The target is a TfoX/Sxy family protein.

Target sequence: MSTQKETVEFILEKLGELGRFAVRAMFGEYALYGDGKVVGLICDDQLYVKILPASAELEDICDKDEAYPGSRPHYVVEEVQLSQIPNLSEILINIAKSLPDKKLKKPKPPTRKASAGRRKKSPKKSKHSK

Starting nanobody, numbered sequentially along the chain: QVQLQESGGGLVQAGGSLRLSCATSTHISGSMMVAWFRQAPGKEREFVAVLNLFLDKTDYANSVKNRFTISRDNAKNTVYLQMNSLKPEDTAVYYCAATNFYSTTYSSEYFDNWGQGTQVTVSS

The predicted pose of the binder on its target:
Amino acid sequence: MSTQKETVEFILEKLGELGRFAVRAMFGEYALYGDGKVVGLICDDQLYVKILPASAELEDICDKDEAYPGSRPHYVVEEVQLSQIPNLSEILINIAKSLPDKKLKKPKPPTRKASAGRRKKSPKKSKHSK
Amino acid sequence: QVQLQESGGGLVQAGGSLRLSCATSTHISGSMMVAWFRQAPGKEREFVAVLNLFLDKTDYANSVKNRFTISRDNAKNTVYLQMNSLKPEDTAVYYCAATNFYSTTYSSEYFDNWGQGTQVTVSS
Repeated sequence: MSTQKETVEFILEKLGELGRFAVRAMFGEYALYGDGKVVGLICDDQLYVKILPASAELEDICDKDEAYPGSRPHYVVEEVQLSQIPNLSEILINIAKSLPDKKLKKPKPPTRKASAGRRKKSPKKSKHSK
Repeated sequence: QVQLQESGGGLVQAGGSLRLSCATSTHISGSMMVAWFRQAPGKEREFVAVLNLFLDKTDYANSVKNRFTISRDNAKNTVYLQMNSLKPEDTAVYYCAATNFYSTTYSSEYFDNWGQGTQVTVSS
């Protein structure tokens, strides 16, 4: 069981919202992130959307299944349904809004260390991280 | 957790060239992206170039297209940024960054491993 890269690319293109959706690989499957939060999974070439109040309108549209044995149930969005749920990207972003903020931010690059004279037109001198 | 180290920055006259190197601590896998970003004083960090191994392609910011080339040497675990026809506007700290996220855009928020940066200064 695995997910093809072409399926991932197709799902991301259908969701749109440039810069808001990303995936991370997990042994041939993918976690789907919206605004930096896990909103679903892509397993066996199908999109699995978290079941939360923000996604409740999918109840009348999508079947439910475990994305993998032992996982919580998710709404299953088949490839053909990606075009049949025009607000799917909005639903996914609303899921993200309803989830707790992460305590850890992604690492920022270190600021190049400046010499003491930088404040007086000197360029910042860098030896390592800020 | 991949570690990244940039080198090759310096002072160069407008019209000149530099090659930046980004040494990675591990092999760069086919699900990764490795990119260069830059930040000038008082400005936001901006995307420069990416080696996108998820789609096996490279991409560039419009401001550097046809002047900069990203490449890699798998034997050395090194990603390069060849910078030609440099302009004063290219003056910035250049950062190498890597991620196991794939997105249709190259937002810095999805890069979770960063080098410390190397200064490039282009004099007119």

Every structure here is predicted, and every verdict on binding is computed from those structures rather than measured.

Our first design changes the binder's F to V at position 54, in CDR2, and Y to V at position 110, in CDR3. Under these mutations, predicted affinity drops sharply. Originally, F54 rests against target K5, V8 and Y30, while Y110 touches target A22 and hydrogen-bonds to the R20 backbone. The variant cannot be placed reliably, so we can only suspect that valine is too small at one or both sites. The start remains our reference, the best design so far.

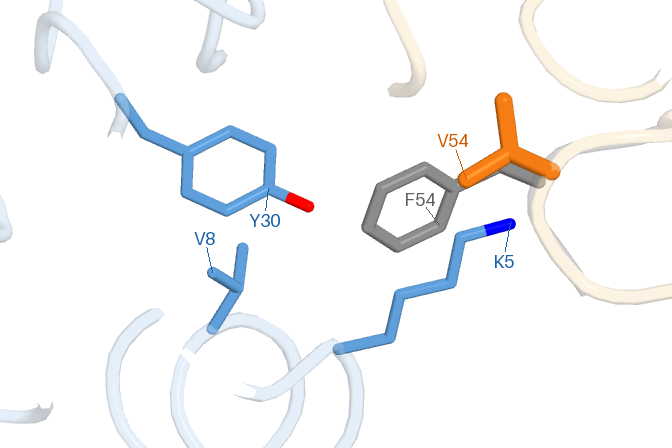
F to V at position 54, overlaid on the earlier pose, with the old side chain gray, the new one orange and target K5, V8 and Y30 blue. Dashes in these pictures mark polar contacts in a single prediction; the text follows the consensus of the predictions, so the two can differ.

Next come G to D at position 30, in CDR1, and N to D at position 100, in CDR3. The short version: likely no change in predicted binding. D100 gains a salt bridge to target R24, but position 30 loses its backbone hydrogen bond to target K5. Gains and losses may cancel, and neither mutation is kept.

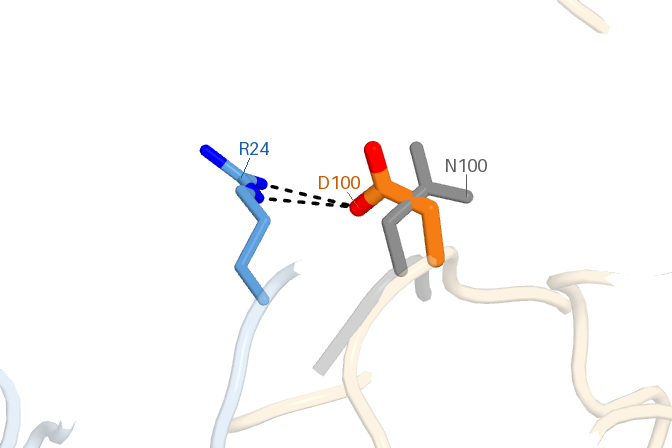
N to D at position 100, beside target R24.

Y to F at position 102, in CDR3, versus the reference: stronger predicted binding. The residue keeps its backbone pairing with target V23 and its contact with L12, and now reaches V8 too. These greasy target side chains plausibly prefer a ring without a hydroxyl. The binder also resettles, bringing its K57 into a salt bridge with target E9. This becomes the reference.

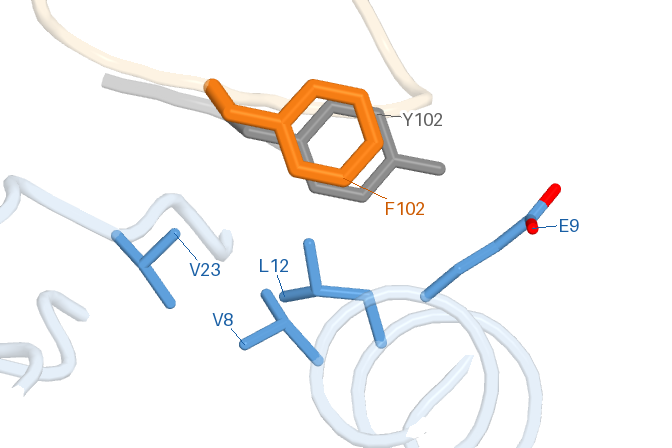
Y to F at position 102, among target V8, E9, L12 and V23.

The variant with L to F at position 55, in CDR2, is predicted to engage the target more strongly than the reference does. Leucine meets only E9 on the target helix, whereas phenylalanine spans V8, E9 and L12. That broader cover seems to outweigh binder F102 letting go of target V8 and L12. We carry F55 forward alongside F102.

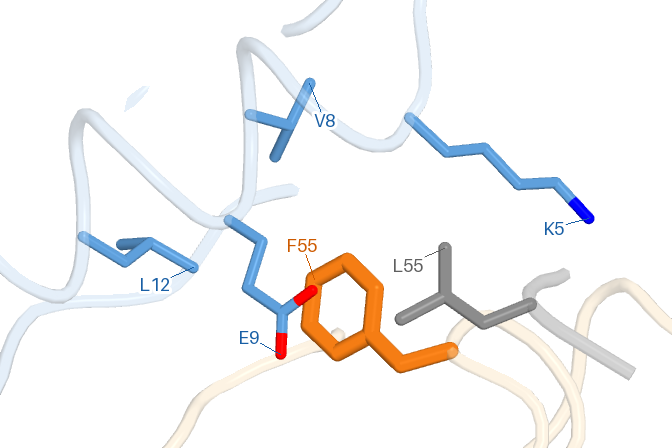
L to F at position 55, with target K5, V8, E9 and L12.

Under Y to L at position 110, modelled affinity goes down. In the current reference, this tyrosine lies against target R20, A22, Y33, G36 and L104, and hydrogen-bonds to the backbones of R20 and G36. Leucine, shorter and without a polar tip, merely grazes target R20 and A22. The tyrosine stays.

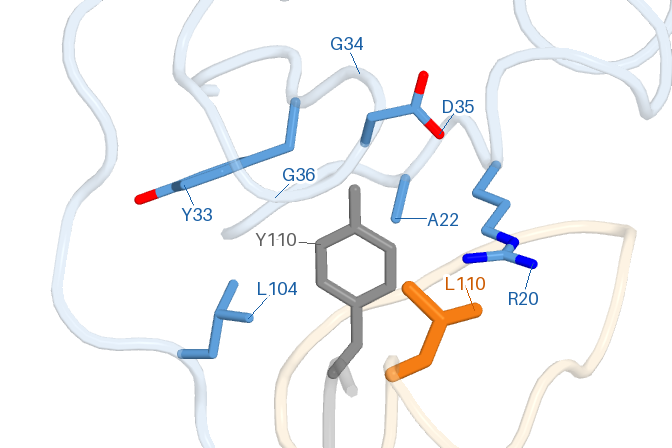
Y to L at position 110, with target R20, A22, Y33, G36 and L104.

The short version for S to R at position 107, in CDR3: much worse binding is expected. Serine sits against target R20, while arginine lies against G19 instead, and binder E109 loses its salt bridge to target R20. A long, positive side chain probably makes a poor neighbour for that arginine, and serine is retained.

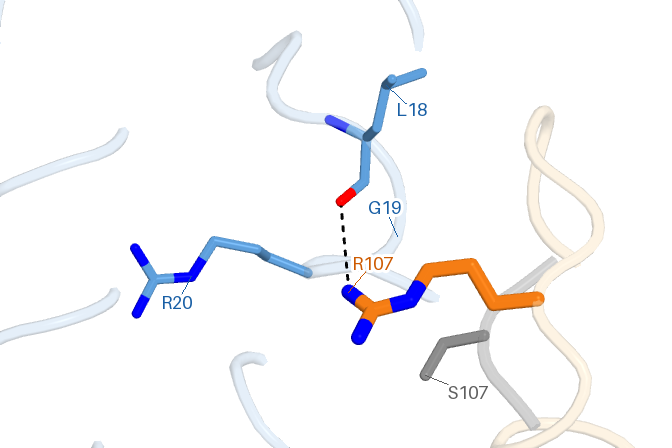
S to R at position 107, near target L18, G19 and R20.

F to L at position 101, in CDR3, versus the reference: far weaker in the prediction. Phenylalanine leans on target R24 and Y33. Leucine keeps those partners and adds target A22, V23 and L104, so its own contacts don't explain the drop. Perhaps a flat ring suits arginine and tyrosine better, and the bridge from binder E109 to target R20 also disappears. We keep F101.

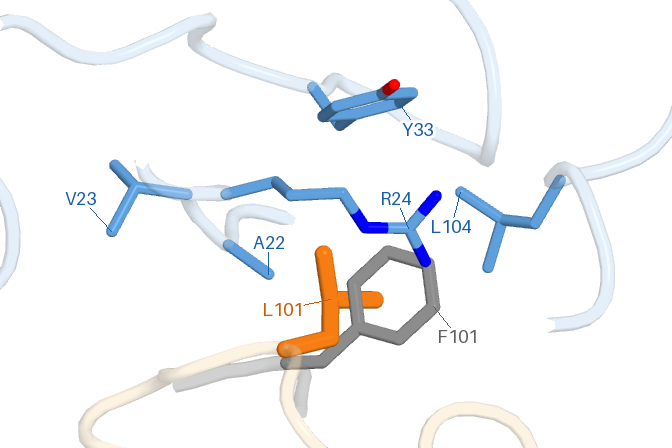
F to L at position 101, the old binder overlaid on the new pose, with target A22, R24 and Y33.

The variant with F to Y at position 54 and F to V at position 55 is predicted to hold the target far less strongly than the reference. Y54 still touches target K5 and Y30 but loses the backbone hydrogen bond to K5. V55 gives up target V8 and L12 and hardly reaches E9. Uncovering the helix is a plausible cause, though we cannot separate the two mutations. Both are dropped.

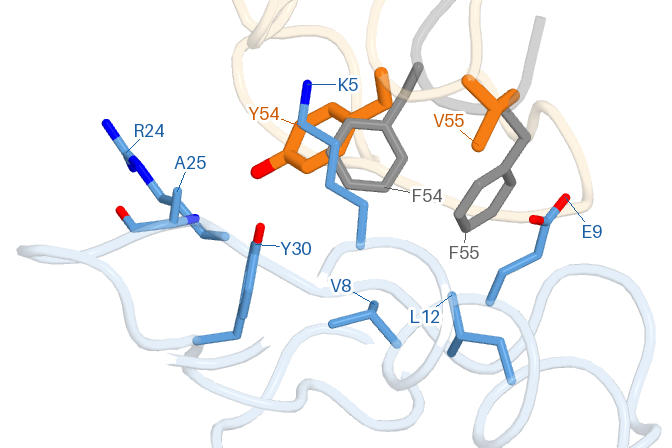
F to Y at position 54 and F to V at position 55, with target K5, V8, E9, L12 and Y30.

Under Y to F at position 110, computed affinity falls steeply. Only a hydroxyl is removed, yet the hydrogen bonds to the target backbone at R20 and G36 vanish, and the ring retains just target A22 and L104. The hydroxyl appears to hold the ring in place, so the reference stands.

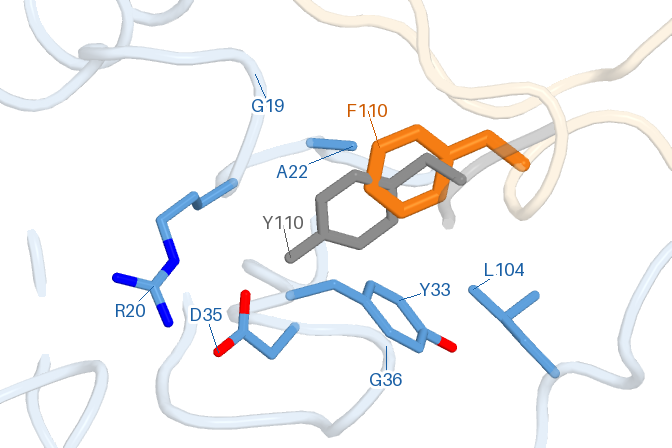
Y to F at position 110, with target R20, A22, Y33, G36 and L104.

Now take N to D at position 100 together with S to R at position 107. In short, the prediction is worse binding. D100 bridges to target R24, but R107 puts a positive charge near target R20, which loses its bridge to binder E109. The setback is milder than with R107 alone, suggesting that D100 compensates in part. The pair is not kept.

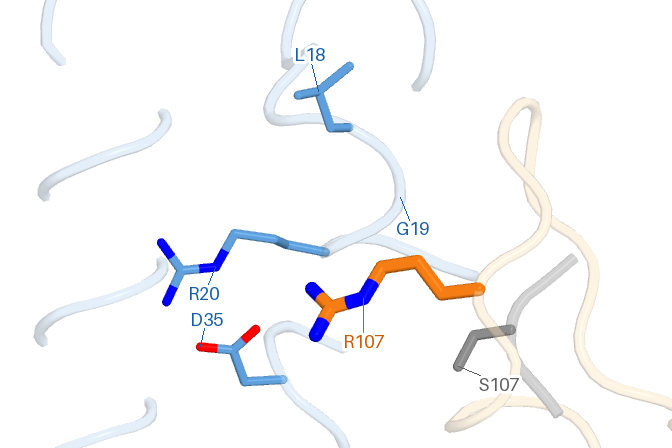
S to R at position 107, near target G19, R20 and D35.

T to W at position 104 plus E to Y at position 109, both in CDR3, versus the reference: weaker modelled binding. Tryptophan settles against target L12, which threonine only brushes. Tyrosine touches target G36, K103 and L104, but forfeits glutamate's salt bridge to R20 and hydrogen bond to the G36 backbone. Those polar losses may dominate, although neither mutation is tested alone. The reference is unchanged.

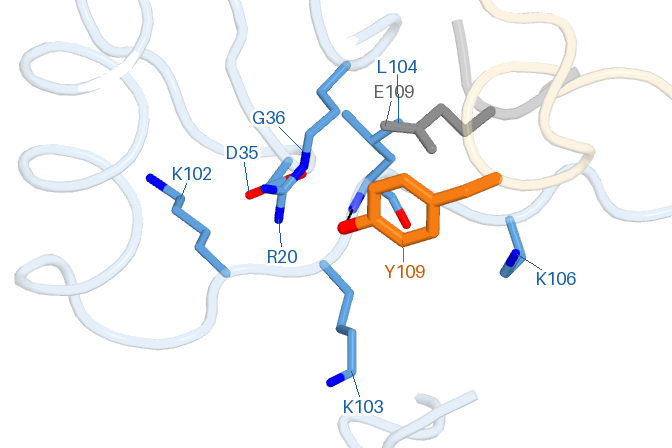
E to Y at position 109, with target R20, G36, K103 and L104.

The variant with Y to M at position 110 is expected to engage the target far less strongly than the reference. Of tyrosine's target partners only A22 remains, and the binder adopts a different orientation. A flexible chain apparently cannot stand in for a hydrogen-bonding ring, and Y110 stays.

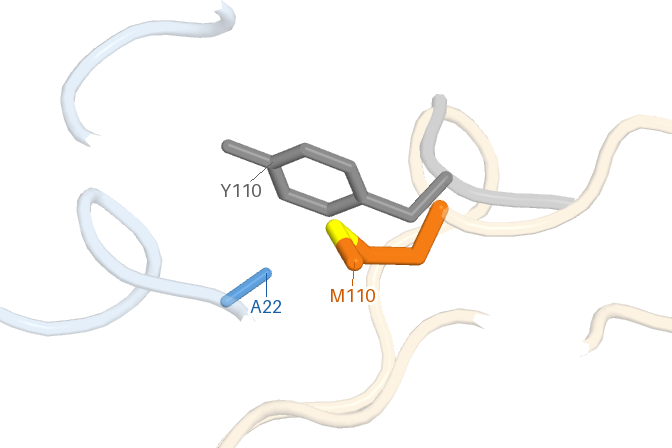
Y to M at position 110, the old binder overlaid on the new pose, with target A22.

Under F to L at position 54, predicted affinity goes down a long way. Leucine still touches target K5, but loses the backbone hydrogen bond there and the contact with target Y30. Binder E109 loses contacts as well. The ring's reach to Y30 may help seat the whole nanobody, and we retain F54.

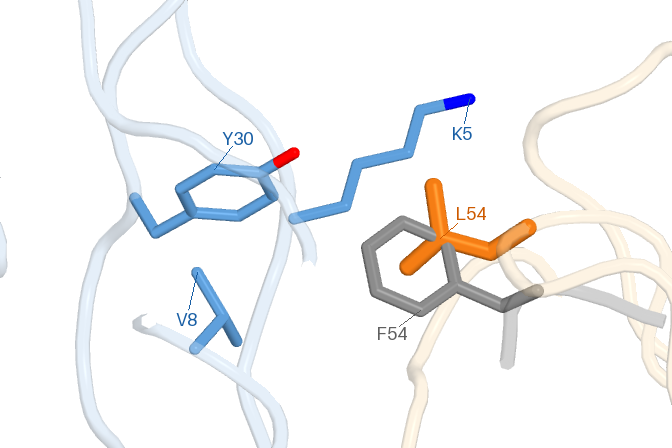
F to L at position 54, with target K5, V8 and Y30.

The short version for K to R at position 57, in CDR2, with N to D at position 100: better binding is predicted. Lysine bridges only to target E9, while arginine's broad charged tip reaches both E9 and E13. D100 turns a glancing contact with target R24 into a salt bridge. Both match the target's charges, and we cannot credit either alone. This is the new reference.

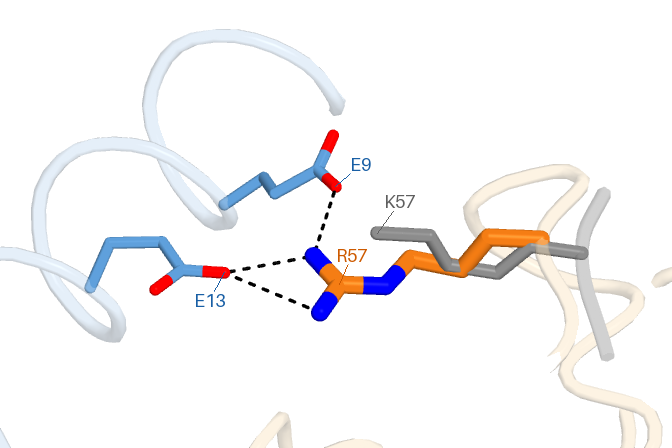
K to R at position 57, with target E9 and E13.

F to W at position 55 plus F to L at position 101, versus that reference: weaker computed binding. Tryptophan keeps the helix contacts and adds a hydrogen bond to the target's K5 backbone, while leucine keeps its predecessor's partners and adds target V23. The cost may lie elsewhere, since binder R57 loses its bridge to target E13. Neither mutation goes forward.

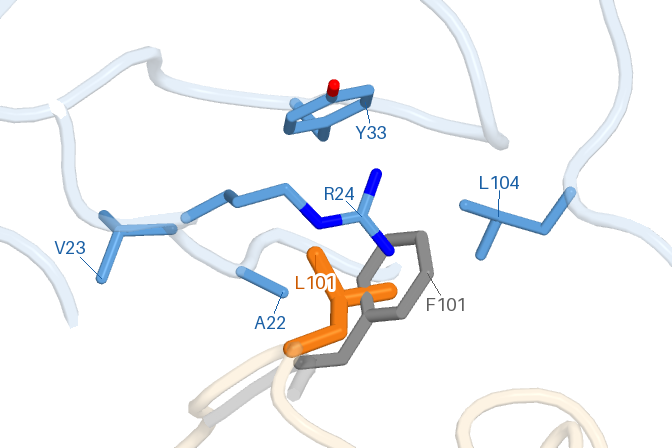
F to L at position 101, the old binder overlaid on the new pose, with target V23, R24 and Y33.

The variant with only F to L at position 101 is predicted to bind far less strongly than the reference. Local contacts again survive, but binder F55 slips off target V8 and L12, and binder R57 loses target E13. The ring at 101 may therefore help position the binder. Comparison with the previous design suggests that W55 softens the damage. F101 remains.

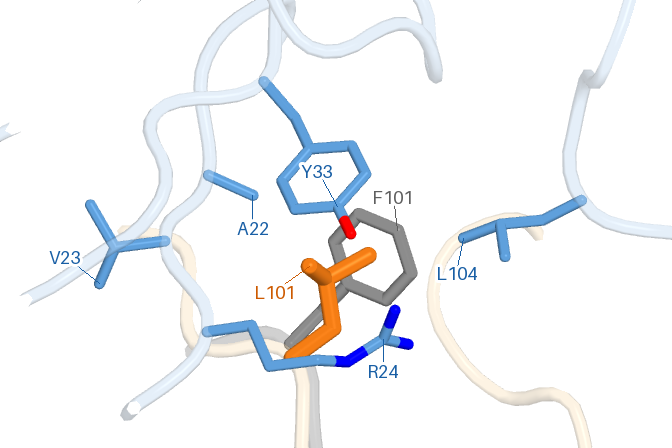
F to L at position 101, the old binder overlaid on the new pose, with target A22, R24, Y33 and L104.

Under Y to F at position 110, now made in the updated reference, expected affinity goes down. The ring stays against target R20 and A22, but loses Y33, G36 and its hydrogen bonds to the target backbone. Again the hydroxyl seems to matter, and tyrosine is kept.

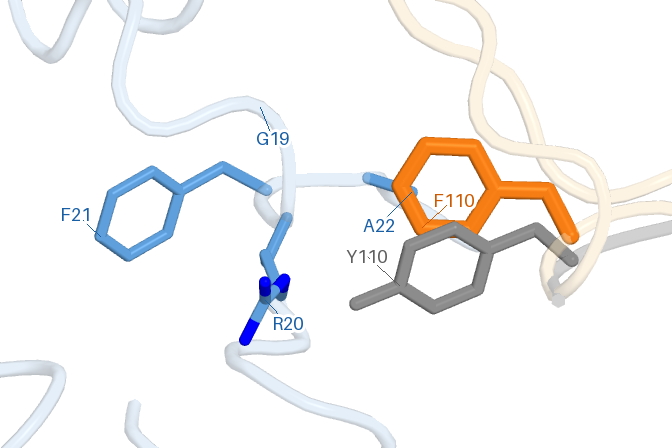
Y to F at position 110, the old binder overlaid on the new pose, with target R20 and A22.

The short version for T to I at position 104: predicted binding is about the same. Isoleucine keeps threonine's contact with target E13 and adds L12, but that extra nonpolar contact brings no clear benefit. Threonine stays.

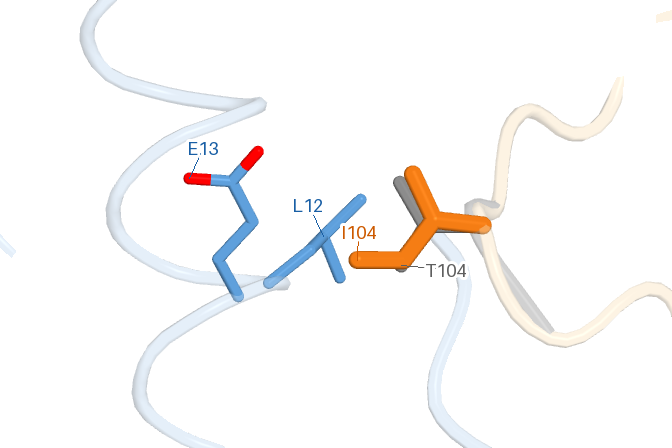
T to I at position 104, the old binder overlaid on the new pose, with target L12 and E13.

The best design overall thus carries L to F at position 55, K to R at position 57, N to D at position 100 and Y to F at position 102. Its interface is modelled with confidence, and its predicted binding is far better than the start's.

Final sequence: QVQLQESGGGLVQAGGSLRLSCATSTHISGSMMVAWFRQAPGKEREFVAVLNLFFDRTDYANSVKNRFTISRDNAKNTVYLQMNSLKPEDTAVYYCAATDFFSTTYSSEYFDNWGQGTQVTVSS

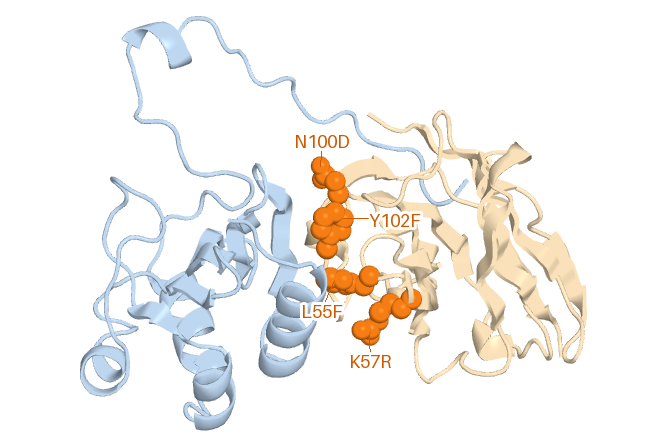
The whole final complex, with the target pale blue, the binder pale orange and the side chains that differ from the start as orange spheres.

So what does this target want? The predictions favor phenylalanine at binder positions 54 and 55, against target Y30 and the helix from K5 to L12, at 101, against target R24 and Y33, and at 102, where the backbone pairs with target V23. At binder position 110 they favor tyrosine, whose hydroxyl can reach the target backbone.

Around those rings they favor complementary charges: binder R57 facing target E9 and E13, binder D100 facing target R24, and binder E109 facing target R20. Binder position 104 accepts threonine or isoleucine. The predictions argue against aliphatic side chains at 54, 55, 101 or 110, against removing the hydroxyl at 110, and against a bulky positive residue at 107, next to the target's R20.